# Nanobody designs against a DUF4304 domain-containing protein

Target, a DUF4304 domain-containing protein from Phenylobacterium sp.: MTRLSYTKALDRILRPLGFLREGKDWVRTRGDIWHCVNLQKSRIDGGMTANLYCKDLETHRILKSIECDVTLGVIPQYERIGKLIDGVDRWWKNDPNGPVELADAVRVHGLRWFDRVQTLEDQASLWYTRAATASRWNSATLTPLAVTLYRLGALDEALSLFDAPVPRTAVLSWVARGRCVQRWLEGHKRSTRAGR

Starting nanobody, numbered sequentially like the target: QVQLQESGGGLVQPGGSLRLSCAASGRTSSFKFLSWFRQAPGKEREFVATAARSSSLTFYADSVQGRFTVSRDNAKNTVYLQMNSLKPEDTAVYYCAILGNNPDTGQFAYWGQGTQVTVSS

Predicted complex (target, then binder):
Amino acid sequence: MTRLSYTKALDRILRPLGFLREGKDWVRTRGDIWHCVNLQKSRIDGGMTANLYCKDLETHRILKSIECDVTLGVIPQYERIGKLIDGVDRWWKNDPNGPVELADAVRVHGLRWFDRVQTLEDQASLWYTRAATASRWNSATLTPLAVTLYRLGALDEALSLFDAPVPRTAVLSWVARGRCVQRWLEGHKRSTRAGR
Amino acid sequence: QVQLQESGGGLVQPGGSLRLSCAASGRTSSFKFLSWFRQAPGKEREFVATAARSSSLTFYADSVQGRFTVSRDNAKNTVYLQMNSLKPEDTAVYYCAILGNNPDTGQFAYWGQGTQVTVSS
Repeated sequence: MTRLSYTKALDRILRPLGFLREGKDWVRTRGDIWHCVNLQKSRIDGGMTANLYCKDLETHRILKSIECDVTLGVIPQYERIGKLIDGVDRWWKNDPNGPVELADAVRVHGLRWFDRVQTLEDQASLWYTRAATASRWNSATLTPLAVTLYRLGALDEALSLFDAPVPRTAVLSWVARGRCVQRWLEGHKRSTRAGR
Repeated sequence: QVQLQESGGGLVQPGGSLRLSCAASGRTSSFKFLSWFRQAPGKEREFVATAARSSSLTFYADSVQGRFTVSRDNAKNTVYLQMNSLKPEDTAVYYCAILGNNPDTGQFAYWGQGTQVTVSS
């Protein structure tokens, strides 16, 4: 039986769709949204899976442009292919059909996910969900959500993310990131009103 | 303290409709989002829809787009979820949520008790 590699199986699906490979990553940009399919090998048992990422490059650029003593930016949002299939973490281990099955799962479920994260509203929904379901306060979800809401024309809603007291247990660099973004948003509110 | 009260759940046939309500009370003036999540048996809680307080901005999960409509009455601090063309996969406990720092739980949300929606298959 001729053995197809995971890399070659993914190339066959992804290259026709505009992805370019760099190592274990296949990347493309559609509009402002960066897409990545990452092939992952388990360091424990050699099993294979795929991770799917998206990143709003314009929101990332805006965050990078904000003056701040700490690094701002967008951490890519992601899903693992098993969750997209049926909610179960899925690894292909010692499976001669693994490359075809993983690539087909990416084609069917992964590409559908990329279509569902493409709009600015989709990005807001993803950040909102991560913020609401997180086990604790996390400026890594709140700052991109705030900028995304700003881009949607919802400046007051974006500012409201910073109205509640920050927990005493919050990591200081996370607090600093929130303050930088809050200050930047407040500057835009003042500028809008000043034009009257 | 923030209190959320869901209502309107029930049993409905596939293709039917239900309207859920969630009334928020307490210190809600600083929170700009009232939203719906749901949790089916054995699954993670998932986002359904949200409505912004001060703009017409609404968000919907892909699975409910075109079938569900979220709205709110800011004077009553109430959010509504109109659910049409219901499917068995919509069976879940539906939770109302307000996004905001909750010092009692450490989460960035306040949750209601939930209301059961069952779509018979």

All structures, and all gains, losses and ties described here, are computed rather than measured.

1. Q: What do Ser30Tyr, Leu57Met, Leu99Phe and Phe108Tyr do to the starting nanobody? Ser30 (CDR1) grazes target Asp163 and Leu57 (CDR2) meets target Leu152. In CDR3, Leu99 rests on target Tyr128, Ala131 and Ala132, and Phe108 on target Trp137 and Leu142.

A: The design is predicted to bind worse and is dropped. Tyr30 reaches target Ala164 and Pro165, Met57 shifts to target Leu149 and Ala154, Phe99 loses target Ala131, and Tyr108 hydrogen-bonds to the backbone of target Leu161. Binder Ser55 loses its hydrogen bonds to target Glu157, which may outweigh the gains.

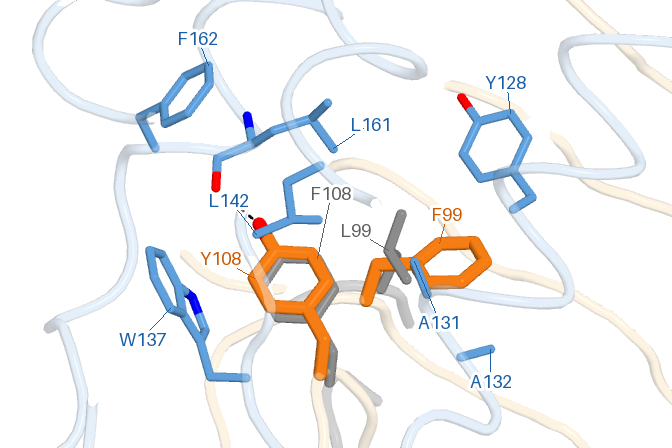
Phe108Tyr and Leu99Phe near target Tyr128, Trp137 and Leu142, with old side chains gray, new ones orange and target residues blue. Throughout, dashed lines are the polar contacts of just the one model drawn; the text goes by what most predictions agree on, which may be fewer bonds.

2. Q: How do Lys32Arg, Ser55Thr, Leu57Ala and Asn101Asp fare? Lys32 (CDR1) touches target Ser160, Ser55 (CDR2) hydrogen-bonds to target Glu157, Leu57 meets target Leu152, and Asn101 (CDR3) hydrogen-bonds to the backbone of target Pro165.

A: This design underperforms badly in silico, with no reliable placement on the target. One possible cause is that aspartate, unlike asparagine, has no side-chain donor for a backbone carbonyl.

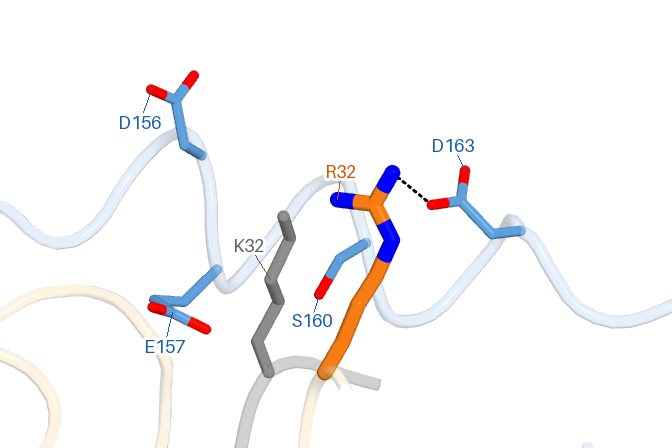
Lys32Arg beside target Asp156, Glu157, Ser160 and Asp163.

3. Q: What about Phe59Tyr with Phe108Trp? Phe59 (CDR2) lies against target Ala124, Ser125, Tyr128, Leu149 and Leu152, while Phe108 contacts target Trp137 and Leu142.

A: Predicted binding is far weaker, and the pose is uncertain. Both edits add bulk and a polar group at largely hydrophobic sites, so either could be responsible.

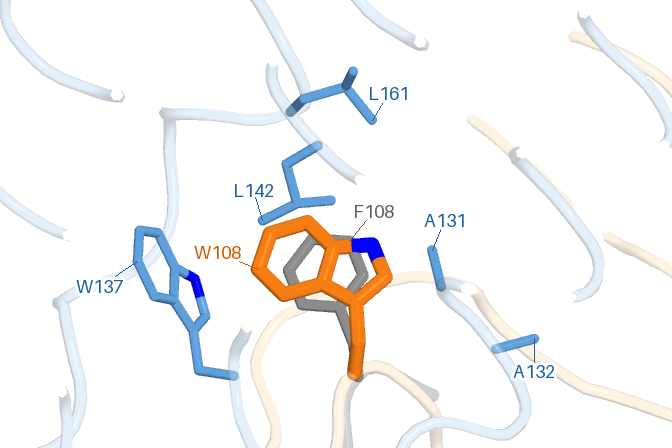
Phe108Trp near target Ala131, Trp137 and Leu142.

4. Q: What happens with Phe59Pro alone, which replaces the ring lying on target Tyr128 and its helical neighbours?

A: The nanobody is predicted to bind much more weakly and finds no dependable pose. Proline probably leaves the hydrophobic patch uncovered and may also distort the binder's strand.

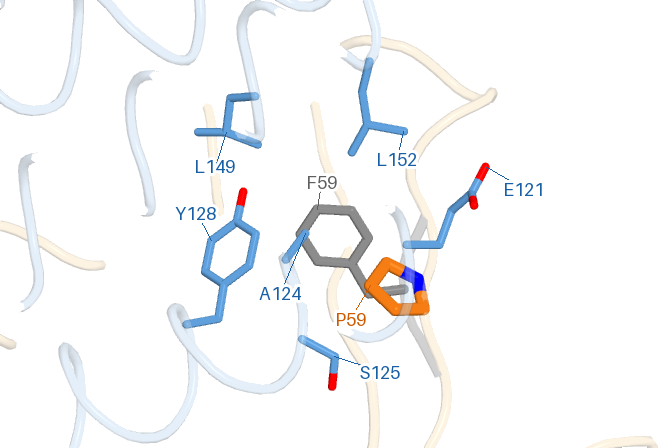
Phe59Pro facing target Ala124, Ser125, Tyr128, Leu149 and Leu152.

5. Q: What follows from Lys32Ala and Ala109Met? Lys32 touches target Ser160, and Ala109 (CDR3) touches target Ala132.

A: The pair outperforms the start in silico and becomes the best design so far. Ala32 contacts target Glu157, and Met109 stays on target Ala132. In the framework, Asp62 gains a salt bridge to target Arg116 while Glu44 loses one to target Lys83. A smaller residue 32 may ease the approach, or methionine may cover more surface; their effects cannot be separated.

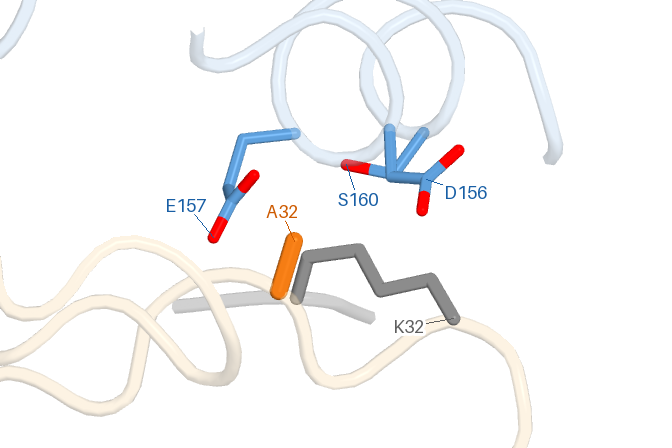
Lys32Ala beside target Asp156, Glu157 and Ser160.

6. Q: What does Leu99Phe do by itself, now that Leu99 touches target Tyr128 and Leu161?

A: It is predicted to bind more tightly and is carried forward. Phe99 keeps those partners and adds target Ala131, Ala132 and Leu142, apparently filling a hydrophobic hollow more completely. Design 1 also contained this edit, so its companions or the different background probably masked the benefit.

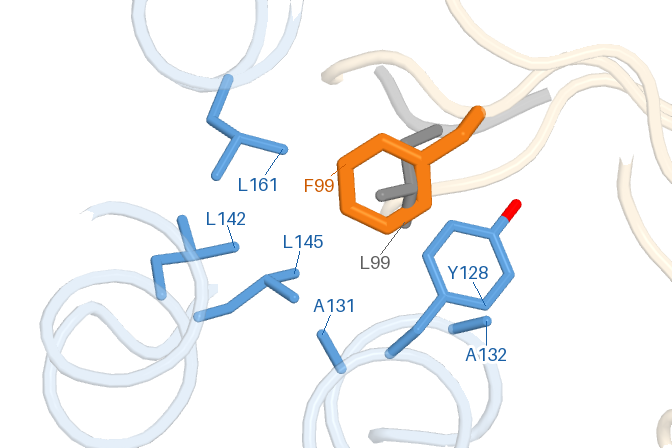
Leu99Phe among target Tyr128, Ala131, Ala132, Leu142 and Leu161.

7. Q: How does CDR3 respond to Phe99Gln, Asn101Gly, Gly106Asp and Phe108Trp? Phe99 occupies the hollow beside target Tyr128, Asn101 bonds to target Pro165, Gly106 makes a backbone hydrogen bond with target Trp137, and Phe108 leans on that same tryptophan.

A: The design is predicted to bind far worse than the best design so far. Gln99 only brushes the hollow, Gly101 loses the bond to target Pro165, Asp106 bonds to target Ser135 instead, and Trp108 leaves target Trp137. The loop seems to lose packing and backbone anchoring together.

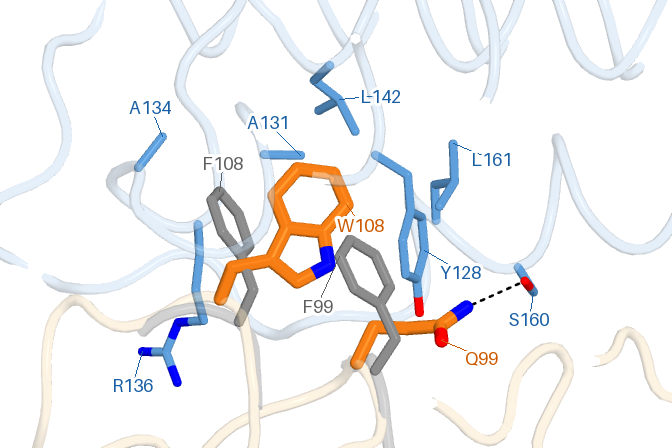
Phe108Trp and Phe99Gln near target Tyr128, Ala131, Arg136, Leu142 and Leu161.

8. Q: What comes of Arg53Leu, Leu57His, Phe59Ile and Phe108Ile? Arg53 (CDR2) skims target Glu157, Leu57 meets target Leu152, Phe59 covers target Ala124, Ser125 and Tyr128, and Phe108 contacts target Trp137 and its surroundings.

A: In silico, the design underperforms by a wide margin, and no trustworthy complex emerges. Losing aromatic surface or a positive charge near target Glu157 could each contribute.

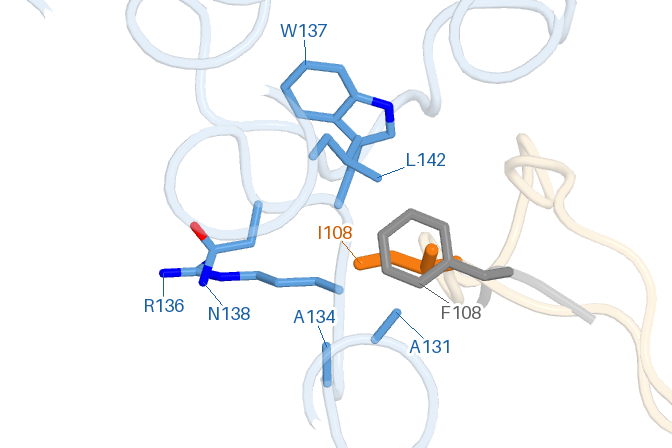
Phe108Ile near target Ala131, Arg136, Trp137 and Leu142.

9. Q: What is the effect of Thr50Tyr and Asn101Tyr? Thr50 (CDR2) touches target Tyr128. Asn101 lies against target Trp137, Ala164 and Pro167 and bonds to the backbone of target Pro165.

A: The result is predicted to bind more weakly. Tyr50 gains no new partner, and Tyr101 retains only target Pro167. Binder Phe99 and Phe108 also shed contacts, suggesting that the added bulk unsettles CDR3.

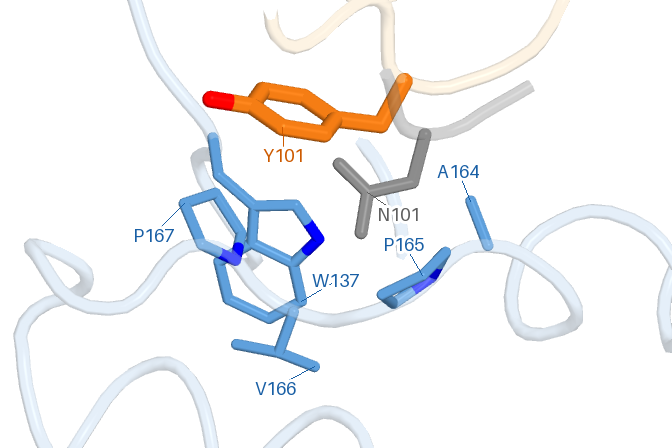
Asn101Tyr beside target Trp137, Ala164, Pro165 and Pro167.

10. Q: How do Phe33Tyr, Ser55Gly, Asn101Ser and Phe108Trp work out? Phe33 (CDR1) contacts target Tyr128, Leu149 and Glu157, and Ser55 now only grazes target Ala154 and Glu157. Asn101 and Phe108 both touch target Trp137.

A: Much worse binding is predicted, without a settled pose. A hydroxyl at 33 may be hard to bury, and Ser101 may be too short to reach target Pro165, but neither is tested alone.

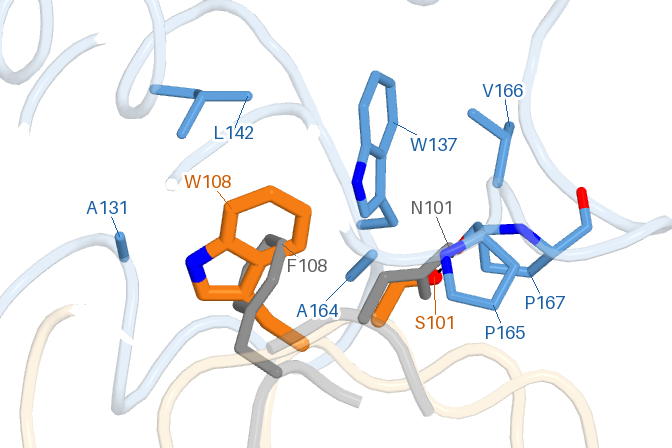
Phe108Trp and Asn101Ser near target Trp137, Leu142, Pro165 and Pro167.

11. Q: And Ala32Lys, Ala52His, Phe59Gln and Asn101Leu? Ala32 and Ala52 (CDR2) sit against target Glu157, Phe59 against target Tyr128, and Asn101 bonds to target Pro165.

A: This design is predicted to bind far more weakly, and its position on the target is unresolved. Plausible causes include crowding around target Glu157, a polar residue on the hydrophobic patch, and leucine's inability to make a side-chain hydrogen bond.

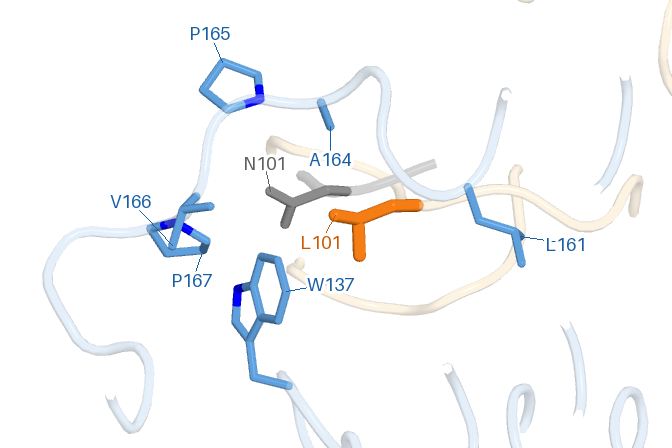
Asn101Leu beside target Trp137, Ala164, Pro165 and Pro167.

12. Q: What does Phe108Trp do alone? Phe108 touches target Ala131, Ala134, Arg136, Trp137 and Leu142.

A: Predicted binding is about the same, and Phe108 stays. Trp108 hydrogen-bonds to the backbone of target Ala131 but gives up target Ala134 and Arg136, seemingly an even trade. This points to the accompanying edits in designs 3, 7 and 10, including Phe59Tyr, although design 3 had a different background.

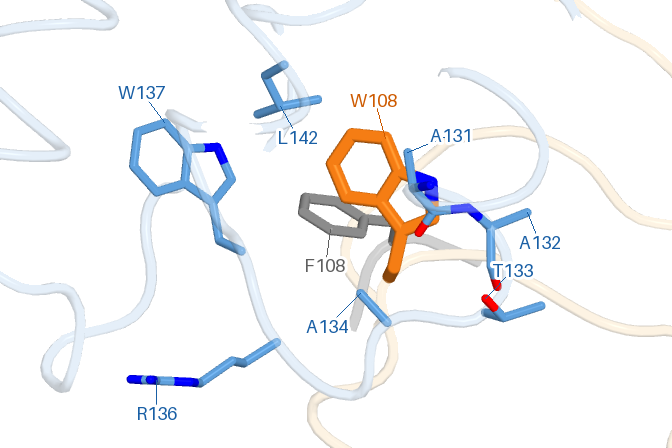
Phe108Trp among target Ala131, Ala134, Arg136, Trp137 and Leu142.

13. Q: What does Arg53Glu change, given that Arg53 makes only faint contact with target Glu157?

A: It underperforms heavily in silico. Glu53 makes a backbone hydrogen bond to target Glu157, while binder Phe33 loses touch with that residue. These small changes do not explain the drop. Repulsion from target Asp156, Glu157 and Asp163 is a likely cause, since charge acts beyond direct contact.

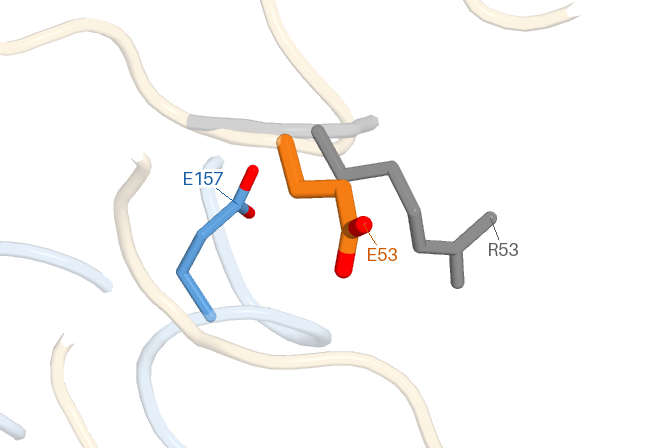
Arg53Glu beside target Glu157.

14. Q: How does Phe108Ile fare alone, replacing the ring against target Ala131, Trp137 and Leu142?

A: It performs about equally in silico and is not kept. Ile108 contacts target Ala131, Ala132 and Trp137. The site appears to accept varied hydrophobic shapes, which shifts suspicion in design 8 to the CDR2 edits.

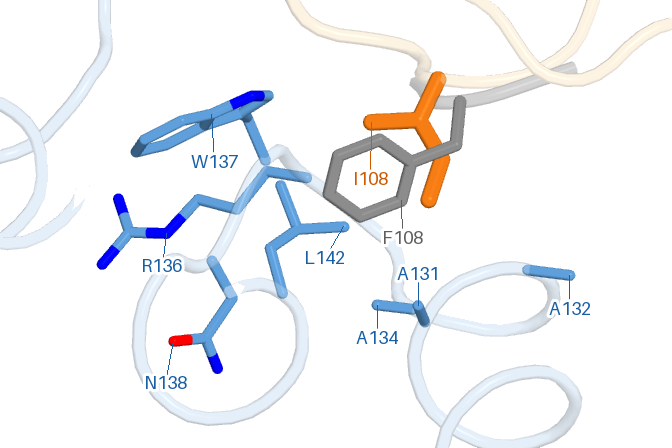
Phe108Ile among target Ala131, Ala132, Trp137 and Leu142.

15. Q: What do Ser29Glu, Ala32Ser, Leu34Met and Ser54Arg do? Ser29 and Leu34 (CDR1) have no lasting target contact, Ala32 touches target Glu157, and Ser54 (CDR2) hydrogen-bonds to it.

A: The design is predicted to bind better, and the edits are kept. Ser32 hydrogen-bonds to target Glu157 and Ser160. Arg54 keeps the backbone bond to target Glu157, lies along target Asp156 and Ser160, and forms a salt bridge with target Asp163. Glu29 merely skims that aspartate, and Met34 makes no steady contact. A better match to the acidic patch probably helps, though no edit is isolated.

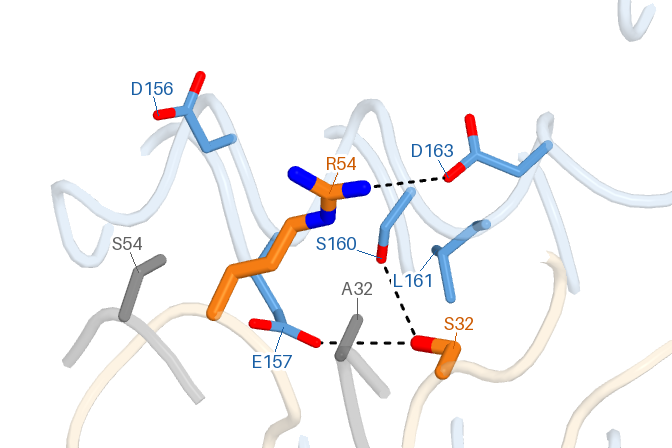
Ser54Arg and Ala32Ser near target Asp156, Glu157, Ser160 and Asp163.

Design 15 is the best overall and is predicted to bind far better than the start, with a confidently modelled interface. It carries Ser29Glu, Lys32Ser, Leu34Met, Ser54Arg, Leu99Phe and Ala109Met.

Final sequence: QVQLQESGGGLVQPGGSLRLSCAASGRTESFSFMSWFRQAPGKEREFVATAARRSSLTFYADSVQGRFTVSRDNAKNTVYLQMNSLKPEDTAVYYCAIFGNNPDTGQFMYWGQGTQVTVSS

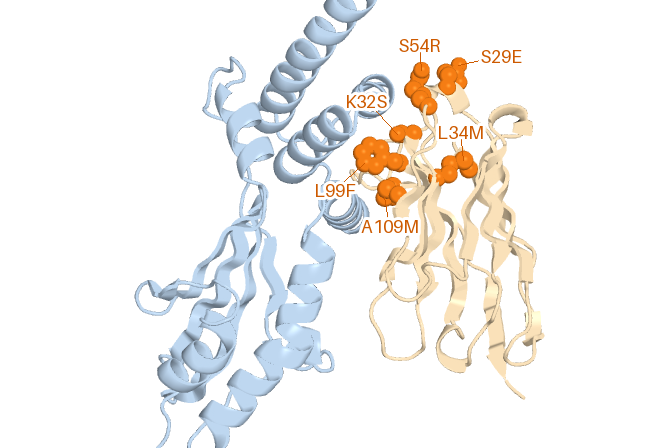
The final complex, with the target pale blue, the binder pale orange and side chains that differ from the start as orange spheres.

The predictions favor a binder that covers the hydrophobic surface around target Tyr128, using Phe33, Phe59 and Phe99. Of these, Phe99 is the one shown to help as a lone edit, and every design replacing Phe59 fares far worse. Binder position 108, against target Trp137, accepts phenylalanine, tryptophan or isoleucine.

At the acidic patch of target Asp156, Glu157 and Asp163, the predictions favor arginine at binder position 53 and, less certainly, arginine at 54 and a small residue at 32. Binder Asn101 and Gly106 appear to anchor CDR3 through hydrogen bonds to the target's backbone. The choices to avoid are glutamate at 53, proline at 59 and, on evidence from combined edits only, polar residues at 59 or 99 and replacements for Asn101.